User: The target is a YwqK family antitoxin from a Pseudomonadota toxin-antitoxin system, possibly just one domain, and the binder is a 72-residue miniprotein.

Target: MNKYLKLSLILFLIYSCSTNEVKEPVDCVNMVYKEGMAYFEDQVFSGSCIVYTGDKKMNQLLSFKRGAPSGVHEGYYYPGEELEFRGNRKRGEIHGDYQRYHLNGEVHMSGKLKKGFRVGLWSIYDNKGKLLEERKYFNGKIIDSTTYINE

Starting binder: MSLLTKTYIILGQFQNPFAQADSPKAQKEVLKGLKKFAKKIKKLAKKDPKFKDALKEAEKRVKKYQKFLEEQ

Structure prediction before any mutation:
């Protein structure tokens, strides 16, 4: 057994012992839905999958806990696959921190959602990182806003 | 990919429609699309009971977002 094979086996064992919650995304095409729950390889799915375009570019990353949408949800610009938005789902609904990005990777809009509706302070930026607007939301309705003049 | 799996992937995209649609006009267009998609799922569910749960979820989303827009 040569030095490189032994080292590879050691790294594999260390990774296996420490990986109890890390999973690589699967292709969402291989998901099967039964009675409203997602399955992968005949088991209730927990993990993430990628939705691909017809030409094999990443469109979205979807996350599941025990077959239900939960955790990180990302979308990507076409065709460059730049991050377009990142949010979180809880029990099937968008919830928690949410960010949307300009094509160049700068933050466009950020804030929080609760049960699918915007809540609290939302910030809107131009593609150079300059704050343009702040909005306050209560249950998805704007209750205050401030527009910033670029000076 | 099966039609049922594709249906759930598309329906999942409607789970955050107002995170991305930040004007009343854009929100109304998203709701219109969801209603149209729910009608398609209803036709599928009449032919194949496997679509009944997807239909229930779609109709729940329509009711939730329609109520929100009517309260604006």
């Amino acid at each position: 057994m040569n030095k490189y094979l032994k080292l590879s086996l050691i790294l594999f064992l260390i990774y296996s012992c420490s990986t109890n919650e890390v999973k690589e995304p699967v292709d969402c095409v291989n998901m099967v839905y039964k009675e409203g729950m997602a399955y992968f390889e005949d088991q209730v799915f927990s993990g993430s999958c990628i939705v691909y375009t017809g030409d094999k570019k990443m469109n979205q990353l979807l996350s599941f806990k025990r077959g239900a949408p939960s955790g990180v949800h990302e979308g990507y610009y076409y065709p460059g696959e730049e991050l377009e938005f990142r949010g979180n789902r809880k029990r099937g609904e968008i919830h928690g921190d949410y960010q949307r990005y300009h094509l160049n990777g700068e933050v466009h809009m950020s804030g929080k959602l609760k049960k699918g509706f915007r809540v609290g302070l939302w910030s809107i930026y131009d593609n150079k990182g300059k704050l343009l607007e702040e909005r306050k939301y209560f249950n998805g309705k704007i209750i205050d806003s401030t527009t910033y003049i670029n000076e | 990919m099966s039609l049922l799996t594709k249906t759930y992937i598309i329906l999942g995209q409607f789970q955050n429609p107002f995170a991305q649609a930040d004007s009343p006009k854009a929100q109304k267009e998203v709701l219109k699309g969801l209603k149209k998609f729910a009608k398609k799922i209803k036709k599928l569910a009449k032919k194949d009971p496997k679509f009944k749960d997807a239909l229930k979820e779609a109709e729940k989303r329509v009711k939730k977002y329609q109520k929100f827009l009517e309260e604006q």

What is the site like?

Reply: It is mostly strands and loops, with the target's aromatic Y33, F85, Y98 and F117 among charged residues such as R89, E93, R118 and R135. The binder meets it mainly through its first and third helices. Every structure and outcome here is computed, and none is measured.

User: Does N to Q at position 16 leave binding intact?

Reply: Yes, and predicted binding improves greatly. The binder's N16 only grazes the target's H73, F85 and I94. Glutamine, one carbon longer, packs against the target's F85 and Y98 and hydrogen bonds to Y98, so reach probably explains the gain. This mutant becomes the parent, the design that later mutants build on and are compared with.

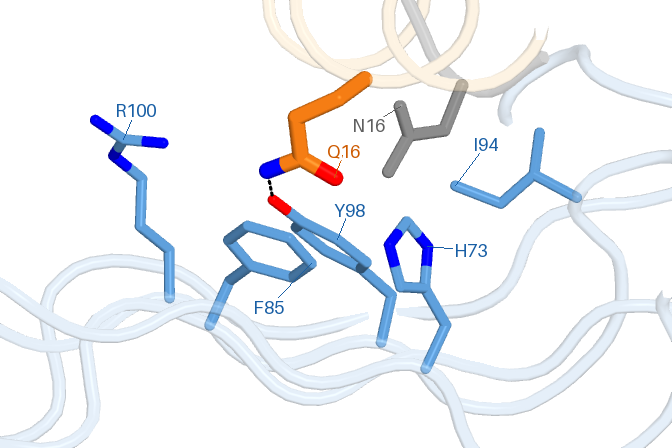
N to Q at position 16, with the old side chain gray, the new one orange and the target's H73, F85, I94, Y98 and R100 blue. In every panel, a dashed line is a polar contact in that particular model; the description keeps to bonds found in a majority of the models.

User: Does binding survive Q to D at position 16 plus D to F at position 53?

Reply: It is predicted to weaken. D16 trades the target's F85 and Y98 for a salt bridge with R89 and packing on I94, while F53 stays against the target's E35 and also touches G36. Shortening residue 16 may undo the earlier gain, but either substitution could be responsible.

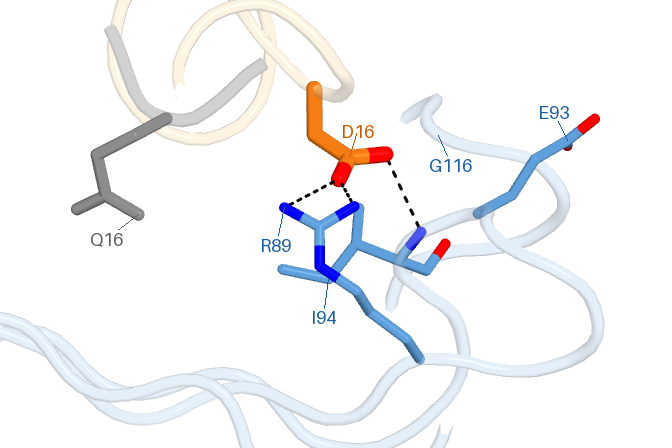
Q to D at position 16, with the old binder laid onto the new pose, near the target's R89, E93, I94 and G116.

User: Tell me if Q to E at position 15 compromises binding.

Reply: Yes, predicted binding is compromised. E15 gains a salt bridge with the target's R89 and keeps I94, but loses glutamine's contact with E93 and hydrogen bond to the G92 backbone. Glutamate cannot donate that bond, which may offset the new charge pair.

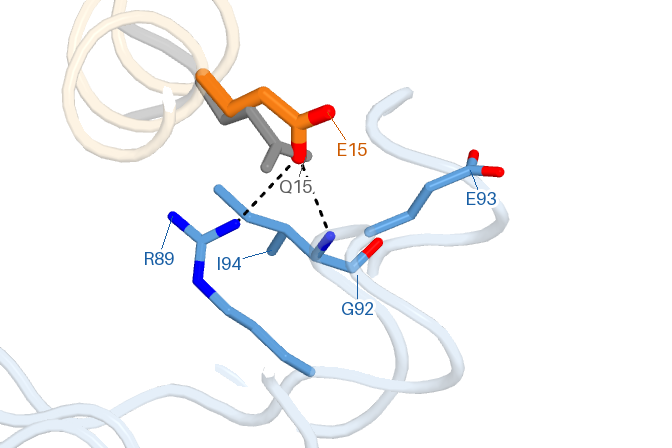
Q to E at position 15, beside the target's R89, G92, E93 and I94.

User: Is Y to D at position 8, with F to M at position 18, deleterious?

Reply: Yes, severely, and no reliable complex is predicted. In the parent, Y8 rests on the target's Y33 and F18 on its F117. Losing both rings plausibly removes important packing, though their shares are unknown.

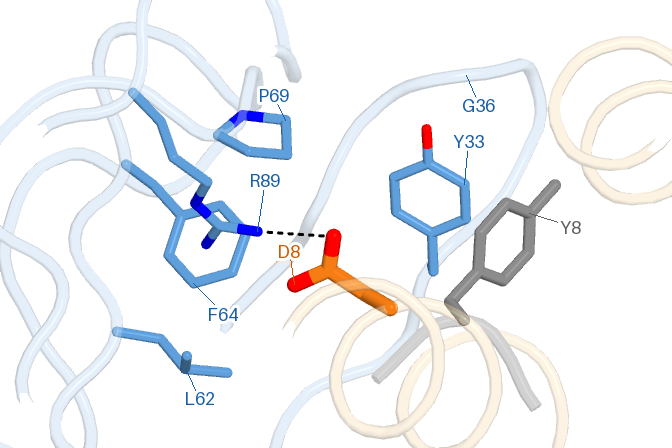
Y to D at position 8, near the target's Y33, G36, L62 and R89.

User: Can I order M to L at position 1 with K to D at position 64 without worrying about binding?

Reply: No, predicted binding drops sharply, with no dependable placement of the binder. The parent's M1 touches the target's C28 and V29, and its K64 pairs with E93, bonds to the K115 backbone and lies against F117. Aspartate could repel the target's E93, but that substitution is not isolated.

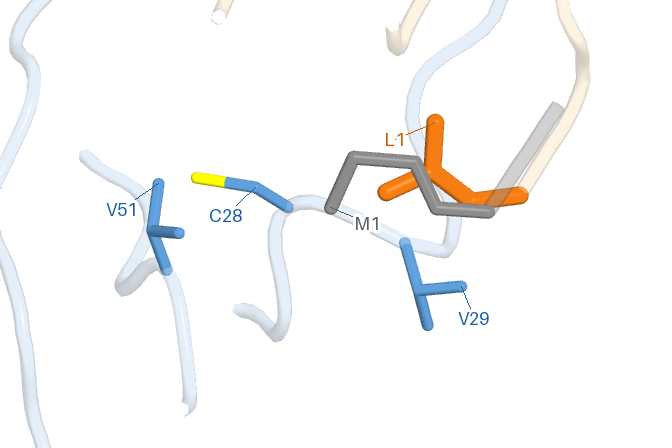
M to L at position 1, beside the target's C28, V29 and V51.

User: Would Q to E at position 15 with Q to L at position 20 hurt how the binder sticks?

Reply: No, it is predicted to help. E15 again pairs with the target's R89. L20 gives up glutamine's hydrogen bonds to the target's Y98 and R100 and nestles against Y98, R118 and W122, while the binder's Q16 picks up a bond to R100. Since E15 alone fares worse, leucine's hydrophobic fit probably drives the gain, by itself or together with E15. Both carry forward in the new parent.

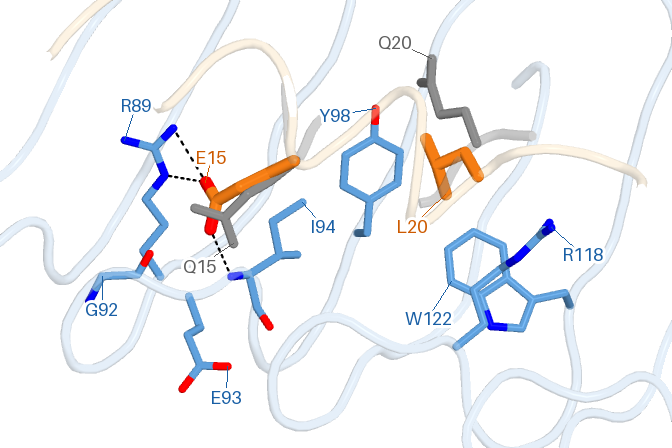
Q to L at position 20 and Q to E at position 15, among the target's R89, I94, Y98, R118 and W122.

User: Do Q to Y at position 13 and F to W at position 68 leave binding intact?

Reply: No, they impair predicted binding. Y13, like glutamine, only brushes the target's Q60. W68 keeps the target's F117 and G140 and adds a bond to the N139 backbone. The binder's R61 also comes near the target's R89, a possible repulsion, but the cause is unclear.

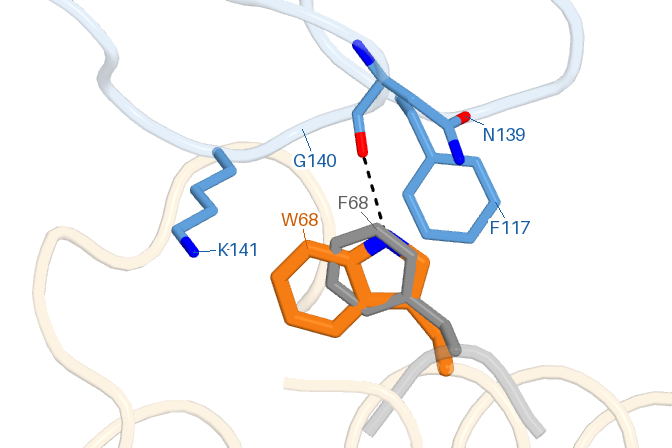
F to W at position 68, beside the target's F117, N139, G140 and K141.

User: Does binding survive A to V at position 19?

Reply: It weakens greatly in the prediction. Residue 19 keeps its backbone bond to the target's R118, and valine adds contact with L113 and G116, but the binder's F18 loses the target's F117. The branched side chain may crowd a tight spot.

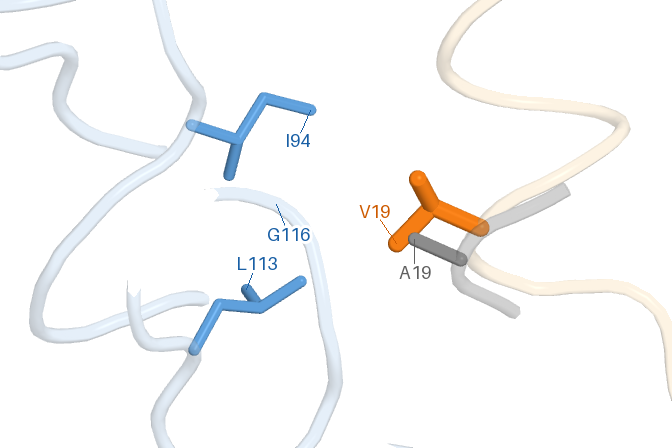
A to V at position 19, near the target's I94, L113 and G116.

User: Tell me if Q to Y at position 13 alone compromises binding.

Reply: Yes, computed binding suffers. Where glutamine skims the target's Q60, tyrosine packs against Q60 and F85, yet the binder's F18 comes off the target's F117. The added contact apparently brings no net benefit.

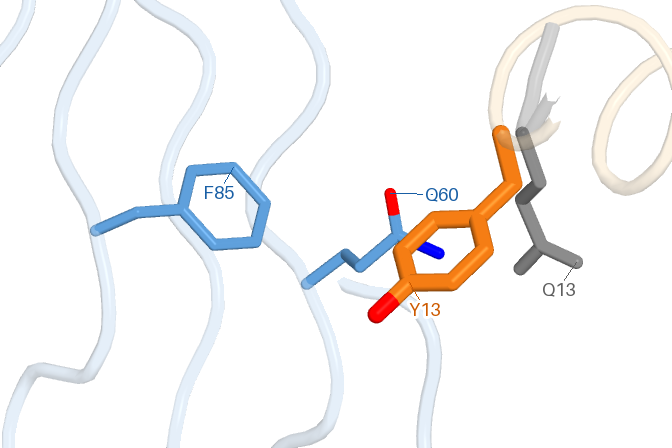
Q to Y at position 13, beside the target's Q60 and F85.

User: Is D to Y at position 53 deleterious?

Reply: No, it is predicted to be about neutral. Both side chains lie against the target's E35 and G36, and losing aspartate's bond to the G36 backbone seems to cost little. The parent keeps D53.

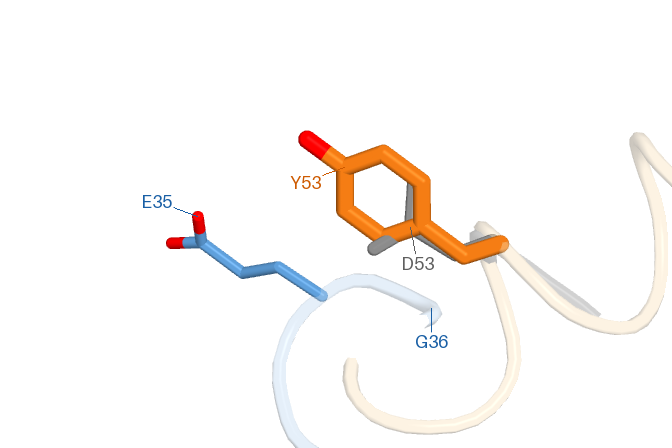
D to Y at position 53, beside the target's E35 and G36.

User: Can I order Y to F at position 8 without worrying?

Reply: No, binding is expected to drop. Both rings pack on the target's Y33, so the contacts do not explain why the hydroxyl matters.

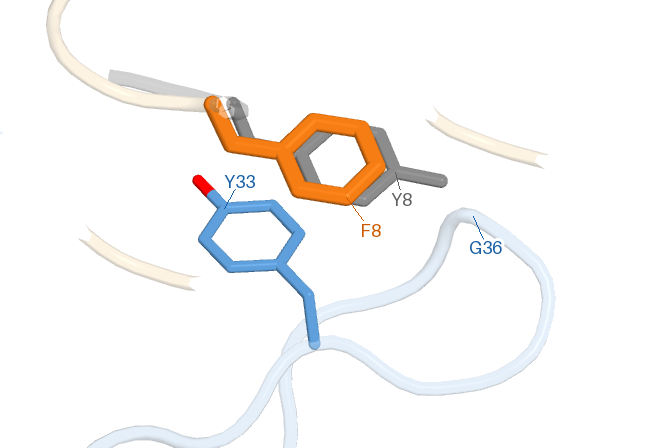
Y to F at position 8, beside the target's Y33 and G36.

User: Would D to Y at position 22 hurt?

Reply: Yes, it is predicted to hurt badly, leaving no credible complex. The binder's D22, in a loop, forms a salt bridge with the target's R135. Tyrosine removes the charge and adds bulk, and either could matter.

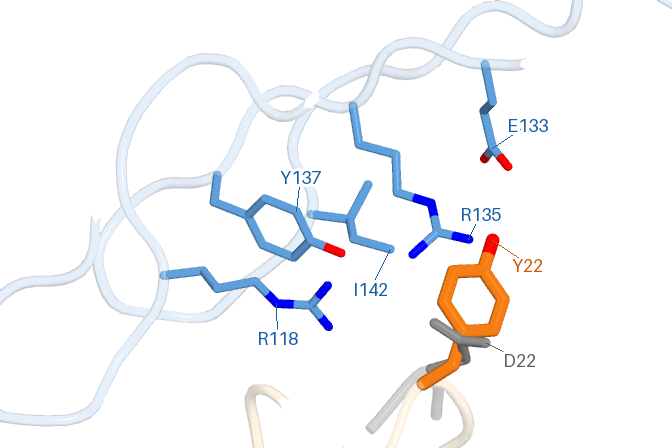
D to Y at position 22, with the mutant laid onto the parent's pose, near the target's R118, E133, R135 and Y137.

User: Does F to W at position 18 leave binding intact?

Reply: No, predicted binding is greatly impaired. Phenylalanine packs on the target's F117, whereas tryptophan hardly reaches it. The binder's Q16 also loses its bond to the target's R100, and L20 its packing on R118, suggesting that the larger ring unsettles its neighbors.

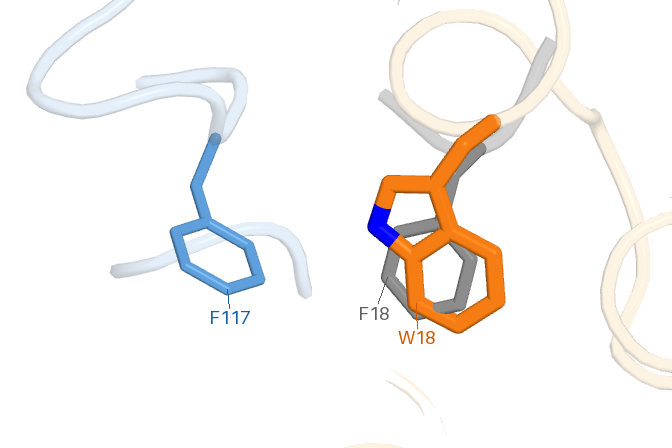
F to W at position 18, beside the target's F117.

User: Does binding survive I to V at position 9 plus L to F at position 20?

Reply: It is modelled as weaker. Residue 9 shifts from the target's L62 to V51. F20 adds the target's R100, M109 and L113 to leucine's packing partners, but the binder's E15 loses its bond to the target's I94 backbone. Neither substitution can be singled out.

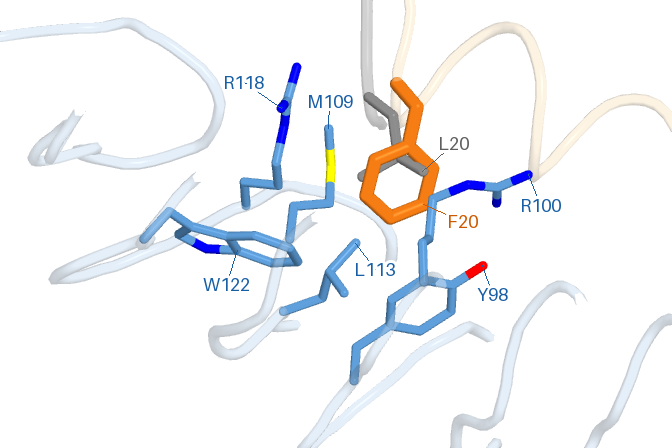
L to F at position 20, among the target's Y98, R100, M109, L113, R118 and W122.

User: Tell me if Q to Y at position 13 with F to W at position 18 compromises binding.

Reply: Yes, predicted binding falls, though less than with W18 alone. Y13 packs on the target's Q60 and F85, and W18 now rests on F117. Still, the binder's Q16 loses the target's R100, and L20 its packing on R118 and W122, again suggesting disturbed neighbors.

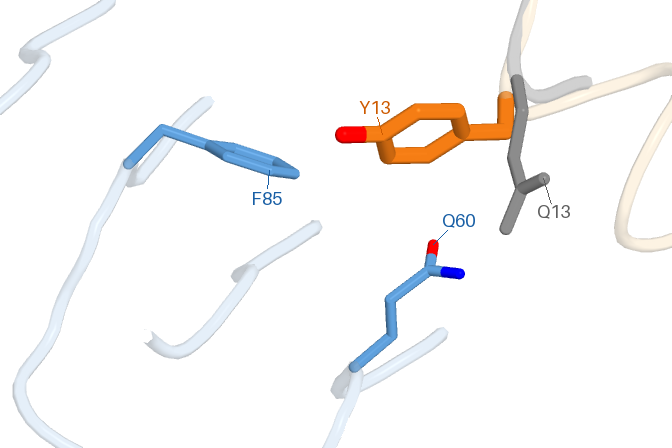
Q to Y at position 13 in the double mutant, beside the target's Q60 and F85.

User: Is L to Y at position 20 deleterious?

Reply: Yes, strongly so in the prediction. Tyrosine keeps the target's Y98 and the backbone bond to R118, but loses leucine's packing on R118 and W122. The binder's Q16 moves from the target's Y98 and R100 to H73. A large ring with a polar tip probably fits this pocket poorly.

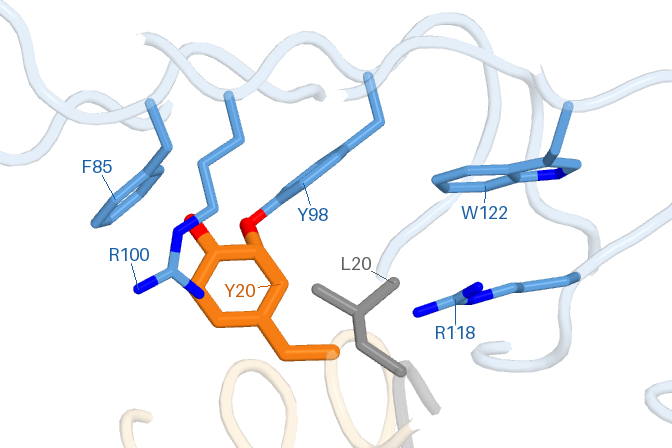
L to Y at position 20, among the target's F85, Y98, R100, R118 and W122.

User: Can I order T to M at position 5 with F to Y at position 18 without worrying?

Reply: No, binding is expected to fall steeply, and the binder finds no convincing position. The parent's T5 packs on the target's M31 and Y33 and bonds to the M31 backbone, which needs a hydroxyl that methionine lacks. Y18 adds a hydroxyl to the ring facing the target's F117. Either could be the cause.

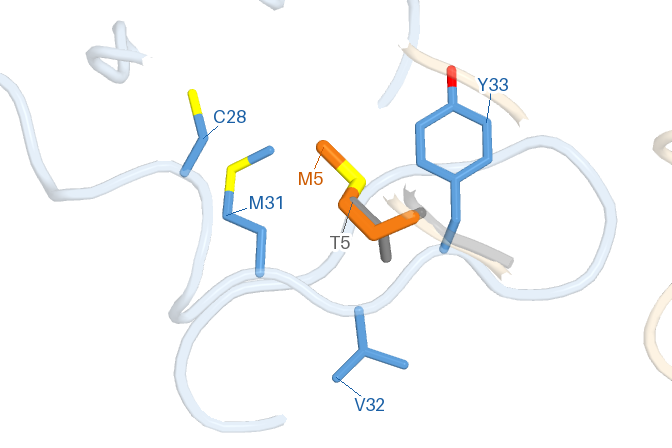
T to M at position 5, near the target's C28, M31, V32 and Y33.

User: Would L to I at position 20 with F to Q at position 68 hurt?

Reply: Yes, it is predicted to hurt. I20 keeps the target's Y98 and W122 and gains L113, but loses R118, backbone bond included. Q68 keeps the target's F117 but loses G140, and the binder's F18 slips off F117. Either changed shape or the missing ring may be responsible.

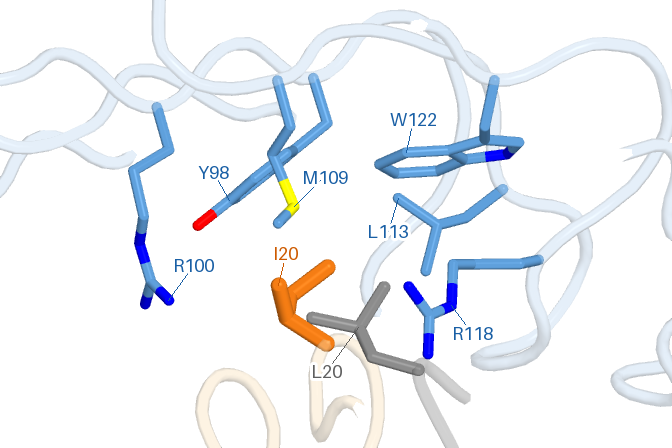
L to I at position 20, among the target's Y98, L113, R118 and W122.

User: Which design comes out best, and what does this target want?

Reply: The best carries E15, Q16 and L20. Its predicted binding is far better than the start's, with a confidently modelled interface.

Final binder: MSLLTKTYIILGQFEQPFALADSPKAQKEVLKGLKKFAKKIKKLAKKDPKFKDALKEAEKRVKKYQKFLEEQ

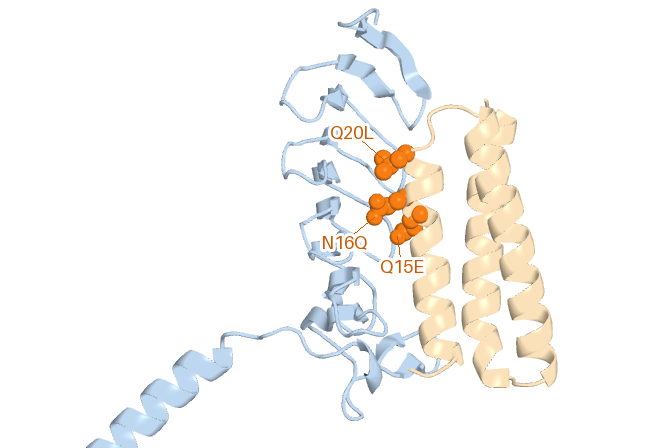
The whole final complex, with the target pale blue, the binder pale orange and the side chains that differ from the start as orange spheres.

The predictions favor glutamine at binder position 16, long enough to reach the target's F85, Y98 and R100, and leucine at 20 against Y98, R118 and W122. E15 pairs with the target's R89 but is favored only alongside L20.

They also favor keeping the binder's Y8 on the target's Y33, F18 on F117, a small A19, and an acidic D22 facing R135. The binder's T5, K64 and F68 look worth retaining, though they change only in double mutants, while position 53 tolerates tyrosine.

They disfavor extra bulk at binder positions 13, 18 and 19 and tyrosine at 20 or 22. Added contacts seem to count for little when they disturb the fit of the binder's residues 16 to 20.